Engineer: The target is chicken RecQ-mediated genome instability protein 2: MAGEAASPPLKVLAAQLRAAGRGAGGTWRLSRTETGRAPLCLRAVWMQGTVLQVERGGGGSARLRDGSGHFTVLGVEDVPRGRPCLSAGKYVMVMGMVRACSPEPVLRAIKMTDLSENPVHEEMWGLEVEELHRVIP

The starting nanobody, numbered sequentially, is: DVQLVESGGGLVQAGGSLRLSCAASGFTFDRYAMYWGRQAPGKGREWVSGIIAVTGKTAYASSVKGRFTISRDNAKNTLYLQMNNLKPEDTALYYCAREDAYDPLLFYWGQGTQVTVSS

In silico complex, binder last:
């Protein structure tokens, strides 16, 4: 099928990833049975959260929190040149590949962006995630 | 293609009110979250407010909360910003925006409408 689910990363919350199940072939899937929609395949995702701490070594990691829970981002020191924005208290967006979902979600970072100067994005994030999940087939 | 055309700006005294409109075309308006942003002279662009398509839930920058109200009329493909108790620091070029379908860091912007608040 042209345009298969390998396309754009999905917006998700930490709690949604934590609740994801294993699908056939070892993929992660987010159920949407409450709306009668097919499950979403979770490979690449967008997430936002506040940085709680950064750990160096082994490519570095950071622990973040959104309004629904915690998640860990790996490879934070491998984020391309620009403005890596990792310090405790910053609000950031991460694009990454899902590595694990429970007991705490883990992503491998591809891109990180500092959103600390725009609190409207923080307030809108949960609403944007909900809206995407309602419209995506 | 996506078109966003703002109107309703002008000169207003401090304490006054204005209502901005944004006429949208080229996409299914009632499926997209919409935003207002602004850019004051000599400053970067900042986000002011956002509104979700289906539920109509809203978010505001702290500097405008309680004074500004975002709303939408999906039948008219129009986004609004009601601005009350305006202050000189609200002086800016105001833009409406729609988020890209795939990349949440990319937006389509209108040309903007100027709001000038005199003291």
């Amino acid at each position: 099928m042209a345009g298969e689910a390998a396309s754009p990363p999905l917006k998700v919350l930490a709690a949604q990833l934590r609740a994801a199940g294993r699908g056939a072939g070892g993929t992660w899937r987010l159920s949407r049975t409450e709306t009668g929609r097919a499950p979403l395949c979770l490979r690449a995702v967008w997430m936002q959260g506040t940085v709680l701490q950064v750990e160096r070594g082994g490519g570095g990691s950071a622990r973040l929190r959104d309004g629904s829970g915690h998640f860990t981002v790996l490879g934070v020191e491998d984020v391309p040149r620009g403005r890596p924005c990792l310090s405790a208290g910053k609000y950031v967006m991460v694009m990454g590949m899902v590595r694990a979902c429970s007991p705490e979600p883990v992503l491998r970072a591809i891109k990180m962006t500092d959103l600390s100067e725009n609190p409207v994005h923080e307030e809108m994030w949960g609403l944007e995630v909900e809206e995407l999940h309602r419209v995506i087939p | 293609d996506v078109q966003l055309v703002e109107s309703g700006g002008g000169l207003v005294q401090a304490g006054g009110s204005l209502r901005l409109s944004c006429a949208a075309s080229g996409f299914t308006f009632d499926r997209y979250a919409m935003y207002w942003g602004r850019q004051a002279p000599g400053k970067g662009r900042e986000w002011v407010s956002g509104i979700i398509a289906v539920t109509g839930k809203t978010a505001y920058a702290s500097s405008v909360k309680g004074r500004f109200t975002i709303s939408r009329d999906n039948a008219k493909n129009t986004l609004y910003l009601q601005m009350n108790n305006l202050k000189p620091e609200d002086t800016a070029l105001y833009y409406c925006a729609r988020e890209d379908a795939y990349d949440p860091l990319l937006f389509y912007w209108g040309q903007g409408t100027q709001v000038t608040v005199s003291s």

Analyst: All structures and binding effects here come from computation rather than measurement.

Engineer: The first trial is I52M+D100E+L106I. In the binder's CDR2, Ile52 rests on the target's helical Met124, Leu127, Glu128 and Glu131; Asp100 and Leu106 in CDR3 lack steady contacts. What happens?

Analyst: Computed binding goes up slightly, making this the parent sequence. Met52 keeps those partners except Met124, and nearby binder Val54 and Thr55 gain contacts. Flexible methionine may help the loop settle, but no mutation is isolated.

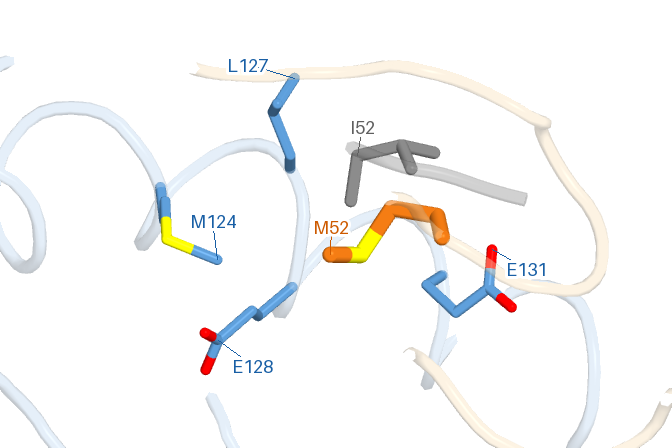
I52M beside target Met124, Leu127, Glu128 and Glu131, with the old side chain gray, the new orange and target residues blue. Throughout, dashed lines are the polar contacts of just the one model drawn; the description keeps to bonds found in a majority of the models.

Engineer: What about D30S+T58A? Asp30 in CDR1 has no stable partner, and Thr58 grazes target Leu127.

Analyst: The pair is predicted to be tolerated, and the parent sequence stays. Ala58 also grazes Leu127 and Ser30 remains free, suggesting neither old side chain contributes much.

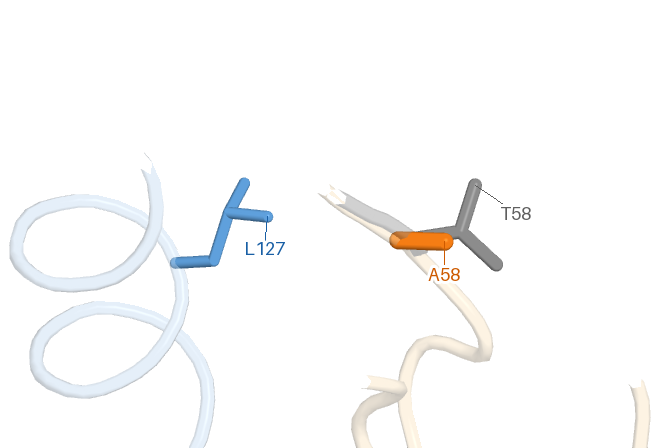
T58A beside target Leu127.

Engineer: And A101E+F107W? Neither CDR3 residue steadily touches the target.

Analyst: Computed binding holds level, so neither is kept. The replacements find no lasting partners either, which may explain it.

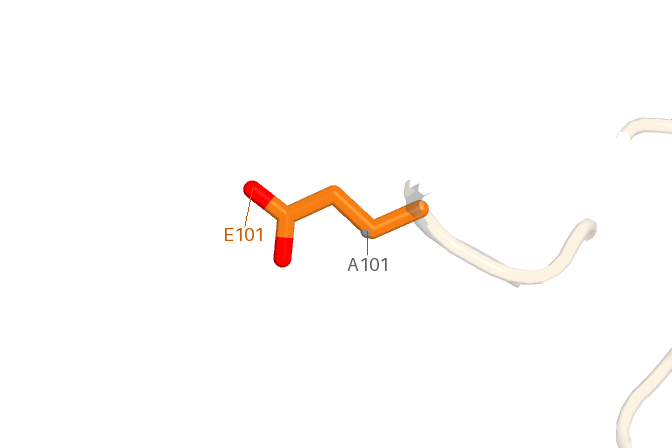
A101E, with no target residue close enough to draw.

Engineer: M52A+V54A trims Met52, on target Leu127, Glu128 and Glu131, and Val54, on Glu131 and Val135. The result?

Analyst: Little predicted change, and the parent sequence stands. Ala52 retains only Leu127, while Ala54 skims Glu131 and Arg134. The pose shifts, and a new backbone hydrogen bond from binder Ala33 to Glu131 may compensate.

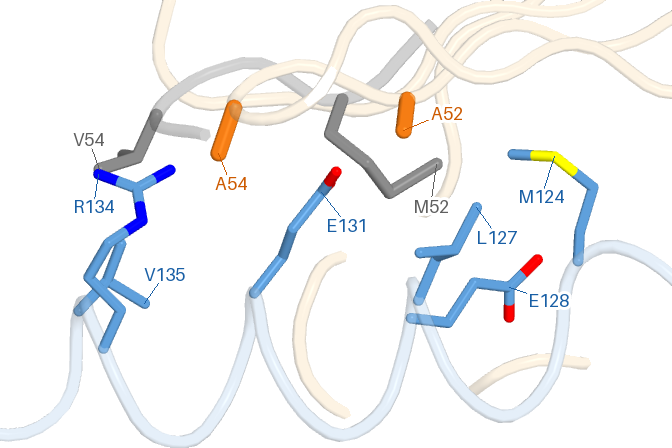
M52A+V54A with target Met124, Leu127, Glu128, Glu131, Arg134 and Val135.

Engineer: How does T58A+F107W fare, with Thr58 grazing target Leu127 and Phe107 unengaged?

Analyst: It is predicted to be advantageous and becomes the parent sequence. In a shifted pose, Trp107 lies against target Val120 and His121, and the binder's framework Trp47 meets Pro119 and Glu123. The larger ring plausibly suits this patch, but each mutation appeared earlier without a gain, so the combination may matter.

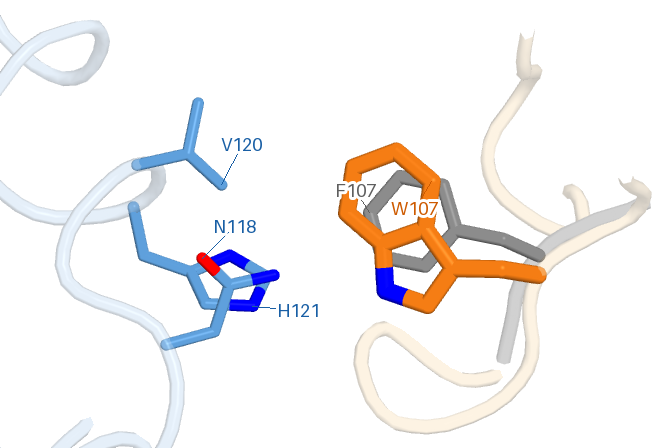
F107W near target Asn118, Val120 and His121, with the old binder laid onto the new pose.

Engineer: In D30S+E99M, Asp30 is free, while CDR3's Glu99 hydrogen-bonds to target His121 and sits near Glu128. What follows?

Analyst: The modelled interface improves, and both mutations carry forward. Met99 rests against His121, and Ser30 still has no steady contact. Relieving repulsion from the acidic Glu128 is the likeliest reason, though E99M is not tested alone.

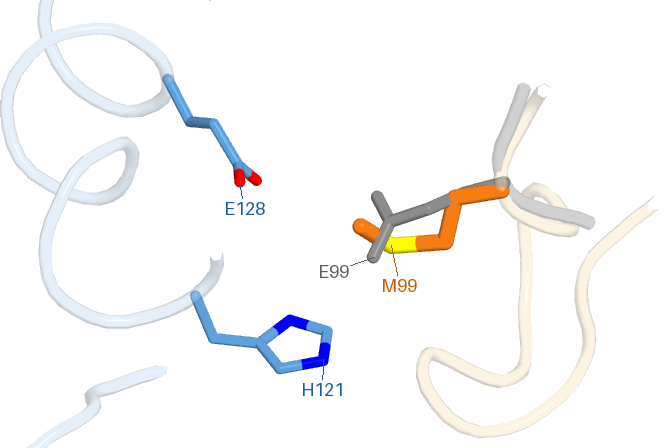
E99M beside target His121 and Glu128.

Engineer: What of A53G+A101E? Ala53's backbone bonds to target Glu131, and Ala101 has no regular partner.

Analyst: Predicted binding is about the same, leaving the parent sequence in place. Gly53 preserves the hydrogen bond, which needs no side chain, and Glu101 stays unengaged.

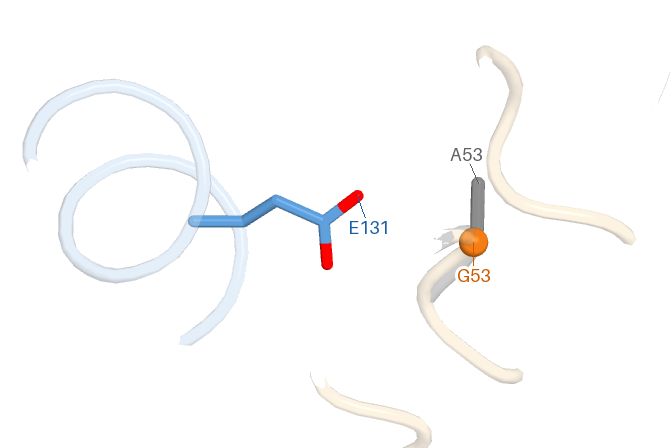
A53G beside target Glu131.

Engineer: A53N+K57D changes that same alanine and Lys57, which lies on target Leu127 and salt-bridges Glu130, close to Arg134. How does it compare?

Analyst: It is expected to be a weaker binder and is dropped. Asn53 adds a hydrogen bond to Glu131, but Asp57 keeps only Leu127. Trading the salt bridge for another acid beside this acidic helix probably outweighs the addition.

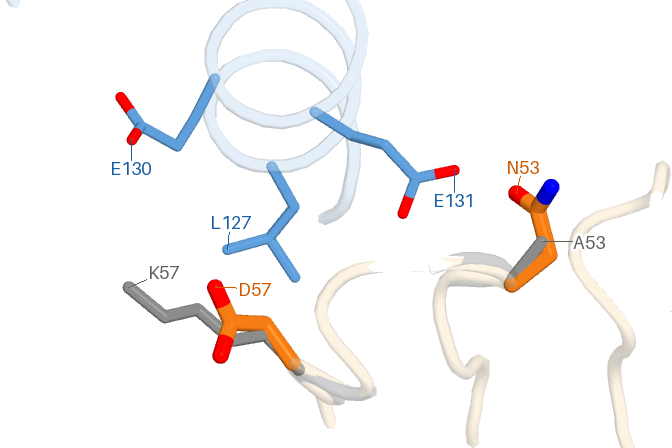
A53N+K57D with target Leu127, Glu130 and Glu131.

Engineer: And T55R+P104E? Thr55 holds target Glu131 through both backbone and side chain; Pro104 touches target Leu115.

Analyst: A predicted loss, so neither stays. Arg55 salt-bridges Glu130 but gives up the side-chain bond to Glu131 and approaches the target's positive Arg134. Glu104 keeps Leu115 and bonds to target Thr113. The missing hydroxyl, repulsion or lost proline rigidity could each be responsible.

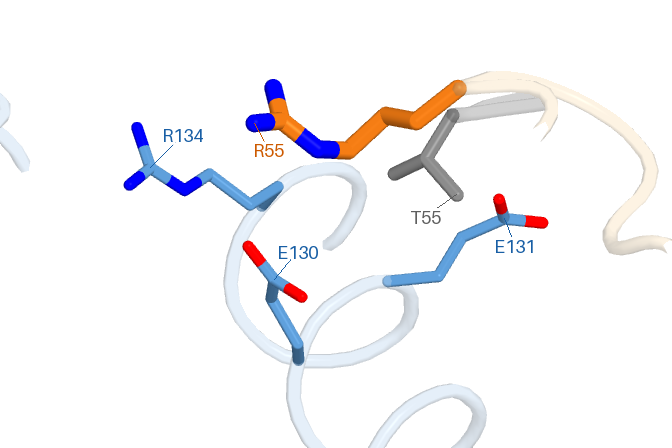
T55R among target Glu130, Glu131 and Arg134.

Engineer: Y35W+L105T alters CDR1's Tyr35, against target Val120 and Met124, and Leu105, against Thr113 on a target strand. What happens?

Analyst: Computed binding goes down, and the pair is discarded. Trp35 adds target His121, and Thr105 adds Trp46 and Met93, yet the pose moves and binder Met52 loses Met124. The bulkier ring may displace its neighbours, although L105T could contribute.

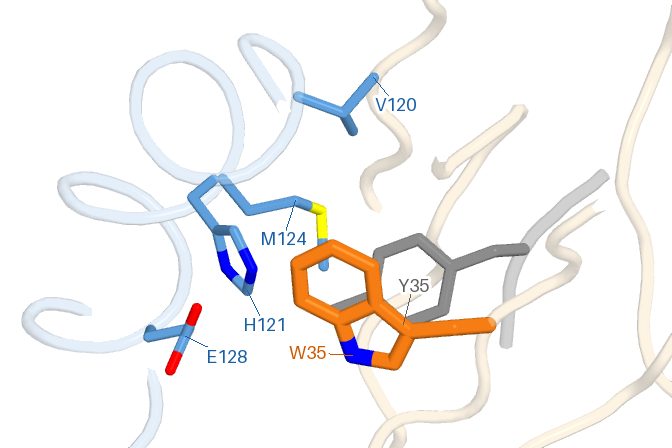
Y35W with target Val120, His121, Met124 and Glu128.

Engineer: What about S30D+K57R+D103N? Ser30 is free, Lys57 pairs with target Glu130, and Asp103 with Arg81 in a target loop.

Analyst: These are predicted to be tolerated, without replacing the parent sequence. Arg57 maintains the Leu127 contact and Glu130 bridge, while Asp30 and Asn103 have no steady partners. Either positive residue seems to serve at 57, and the Arg81 bridge looks dispensable.

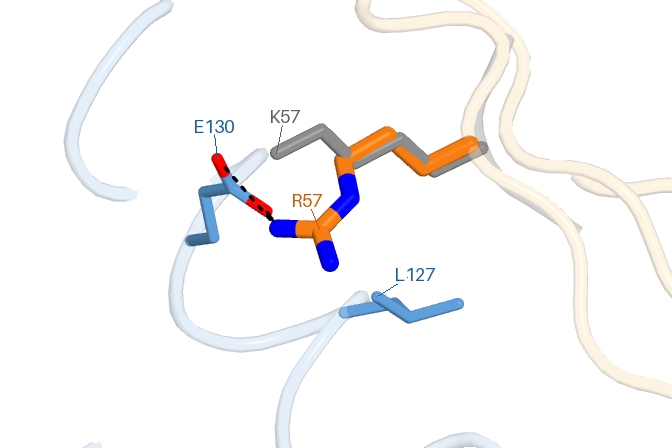
K57R beside target Leu127 and Glu130.

Engineer: In M52V+D103E, Met52 starts out spanning target Met124, Leu127, Glu128 and Glu131, and Asp103 bridges to Arg81. The outcome?

Analyst: The modelled interface deteriorates, so the parent sequence holds. Val52 misses Met124, and Glu103 switches to target Lys111. Shorter reach might matter, but alanine at 52 was tolerated in an earlier background, so the contacts leave the cause unsettled.

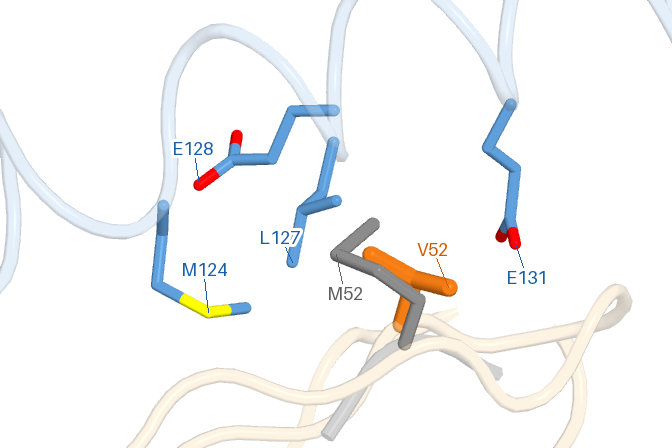
M52V with target Met124, Leu127, Glu128 and Glu131.

Engineer: And G56R+K57H? Gly56 brushes target Glu131, while Lys57 engages Leu127 and Glu130.

Analyst: Computed binding hardly moves, and neither is adopted. Arg56 only brushes Glu131 too. His57 keeps Leu127 and hydrogen-bonds to Glu130, perhaps standing in for the salt bridge.

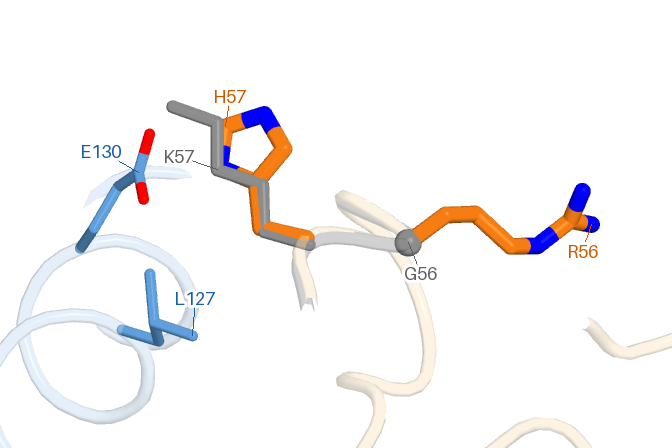
G56R+K57H near target Leu127 and Glu130.

Engineer: M52F+V54F+W107I replaces Met52 on the target helix, Val54 on target Glu131 and Val135, and Trp107 on target Val120 and His121. How does it fare?

Analyst: It is predicted to be severely damaging and is rejected. The binder shifts: Phe52 loses Glu131, Phe54 loses Val135 and the backbone bond to Glu131, and Ile107 makes no stable contact. Crowding in CDR2 and removal of the tryptophan may both contribute.

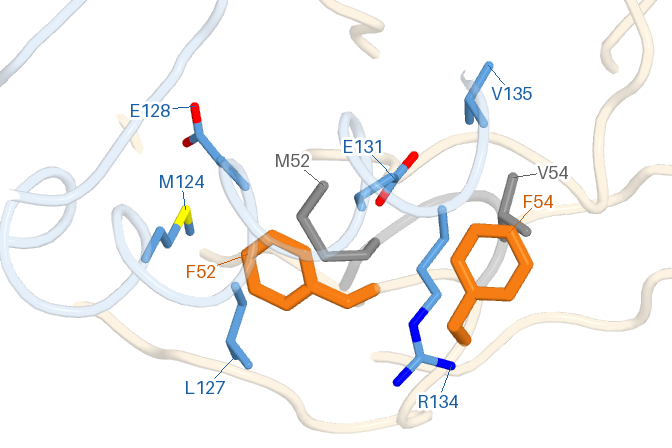
M52F+V54F with target Met124, Leu127, Glu128, Glu131, Arg134 and Val135.

Engineer: What does M52W+K57I do? Met52 and Lys57 share target Leu127, and the lysine pairs with Glu130.

Analyst: This is expected to be a far weaker binder and is set aside. In an altered pose, Trp52 touches only Met124 and Leu127, Ile57 disengages, and binder Val54 loses its bond to Glu131. Excess bulk and the missing salt bridge are plausible causes.

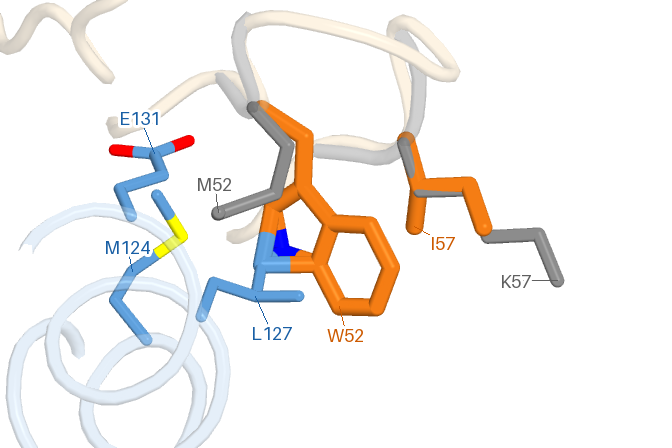
M52W+K57I near target Met124, Leu127 and Glu131, with the old binder laid onto the new pose.

Engineer: And A53G+M99Q+A101E? Ala53 bonds to target Glu131, Met99 rests on target His121, and Ala101 is free.

Analyst: A slight predicted loss, so the parent sequence remains. Gly53 keeps its bond and Glu101 stays free, but Gln99 merely skims His121 and Glu128. Since A53G+A101E was neutral, M99Q is implicated, probably through poorer nonpolar packing.

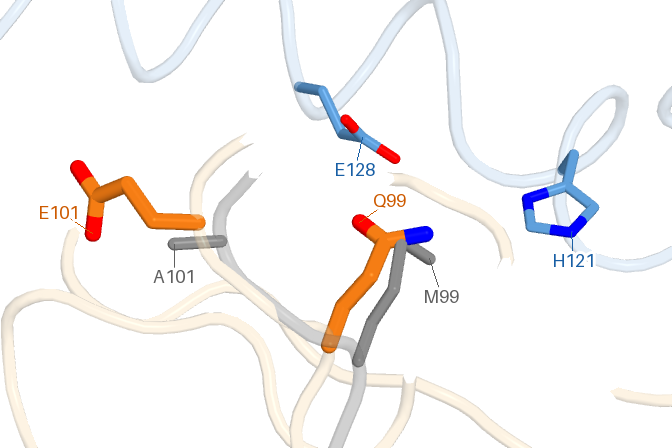
M99Q+A101E with target His121 and Glu128.

Engineer: Which design is best overall?

Analyst: The one carrying D30S+I52M+T58A+E99M+D100E+L106I+F107W, with a confidently modelled interface and far better predicted binding than the start: DVQLVESGGGLVQAGGSLRLSCAASGFTFSRYAMYWGRQAPGKGREWVSGIMAVTGKAAYASSVKGRFTISRDNAKNTLYLQMNNLKPEDTALYYCARMEAYDPLIWYWGQGTQVTVSS

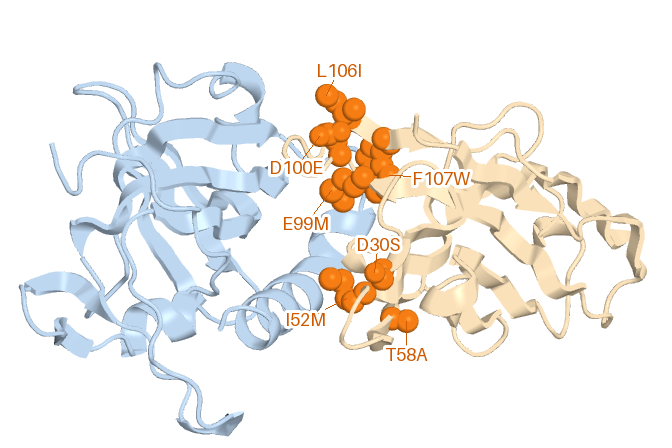
The final complex, target pale blue and binder pale orange, with side chains that differ from the start as orange spheres.

Engineer: What does this target want from a binder?

Analyst: The predictions favor covering its helical surface from Pro119 to Val135. Binder Tyr35, Trp47 and Trp107 supply aromatic packing around target Val120, with Trp107 helping when accompanied by Ala58. At binder position 99, methionine is preferred to glutamine, and probably to an acid, against target His121.

In CDR2, they favor flexible Met52, backbone bonds from positions 53 to 55 and Thr55's hydroxyl directed at target Glu131, and a positive or hydrogen-bond-donating residue at 57 facing target Glu130. They disfavor designs with large aromatics at 52 or 54, tryptophan at 35, arginine at 55, or aspartate or isoleucine at 57, though each of those warnings comes from combined mutations.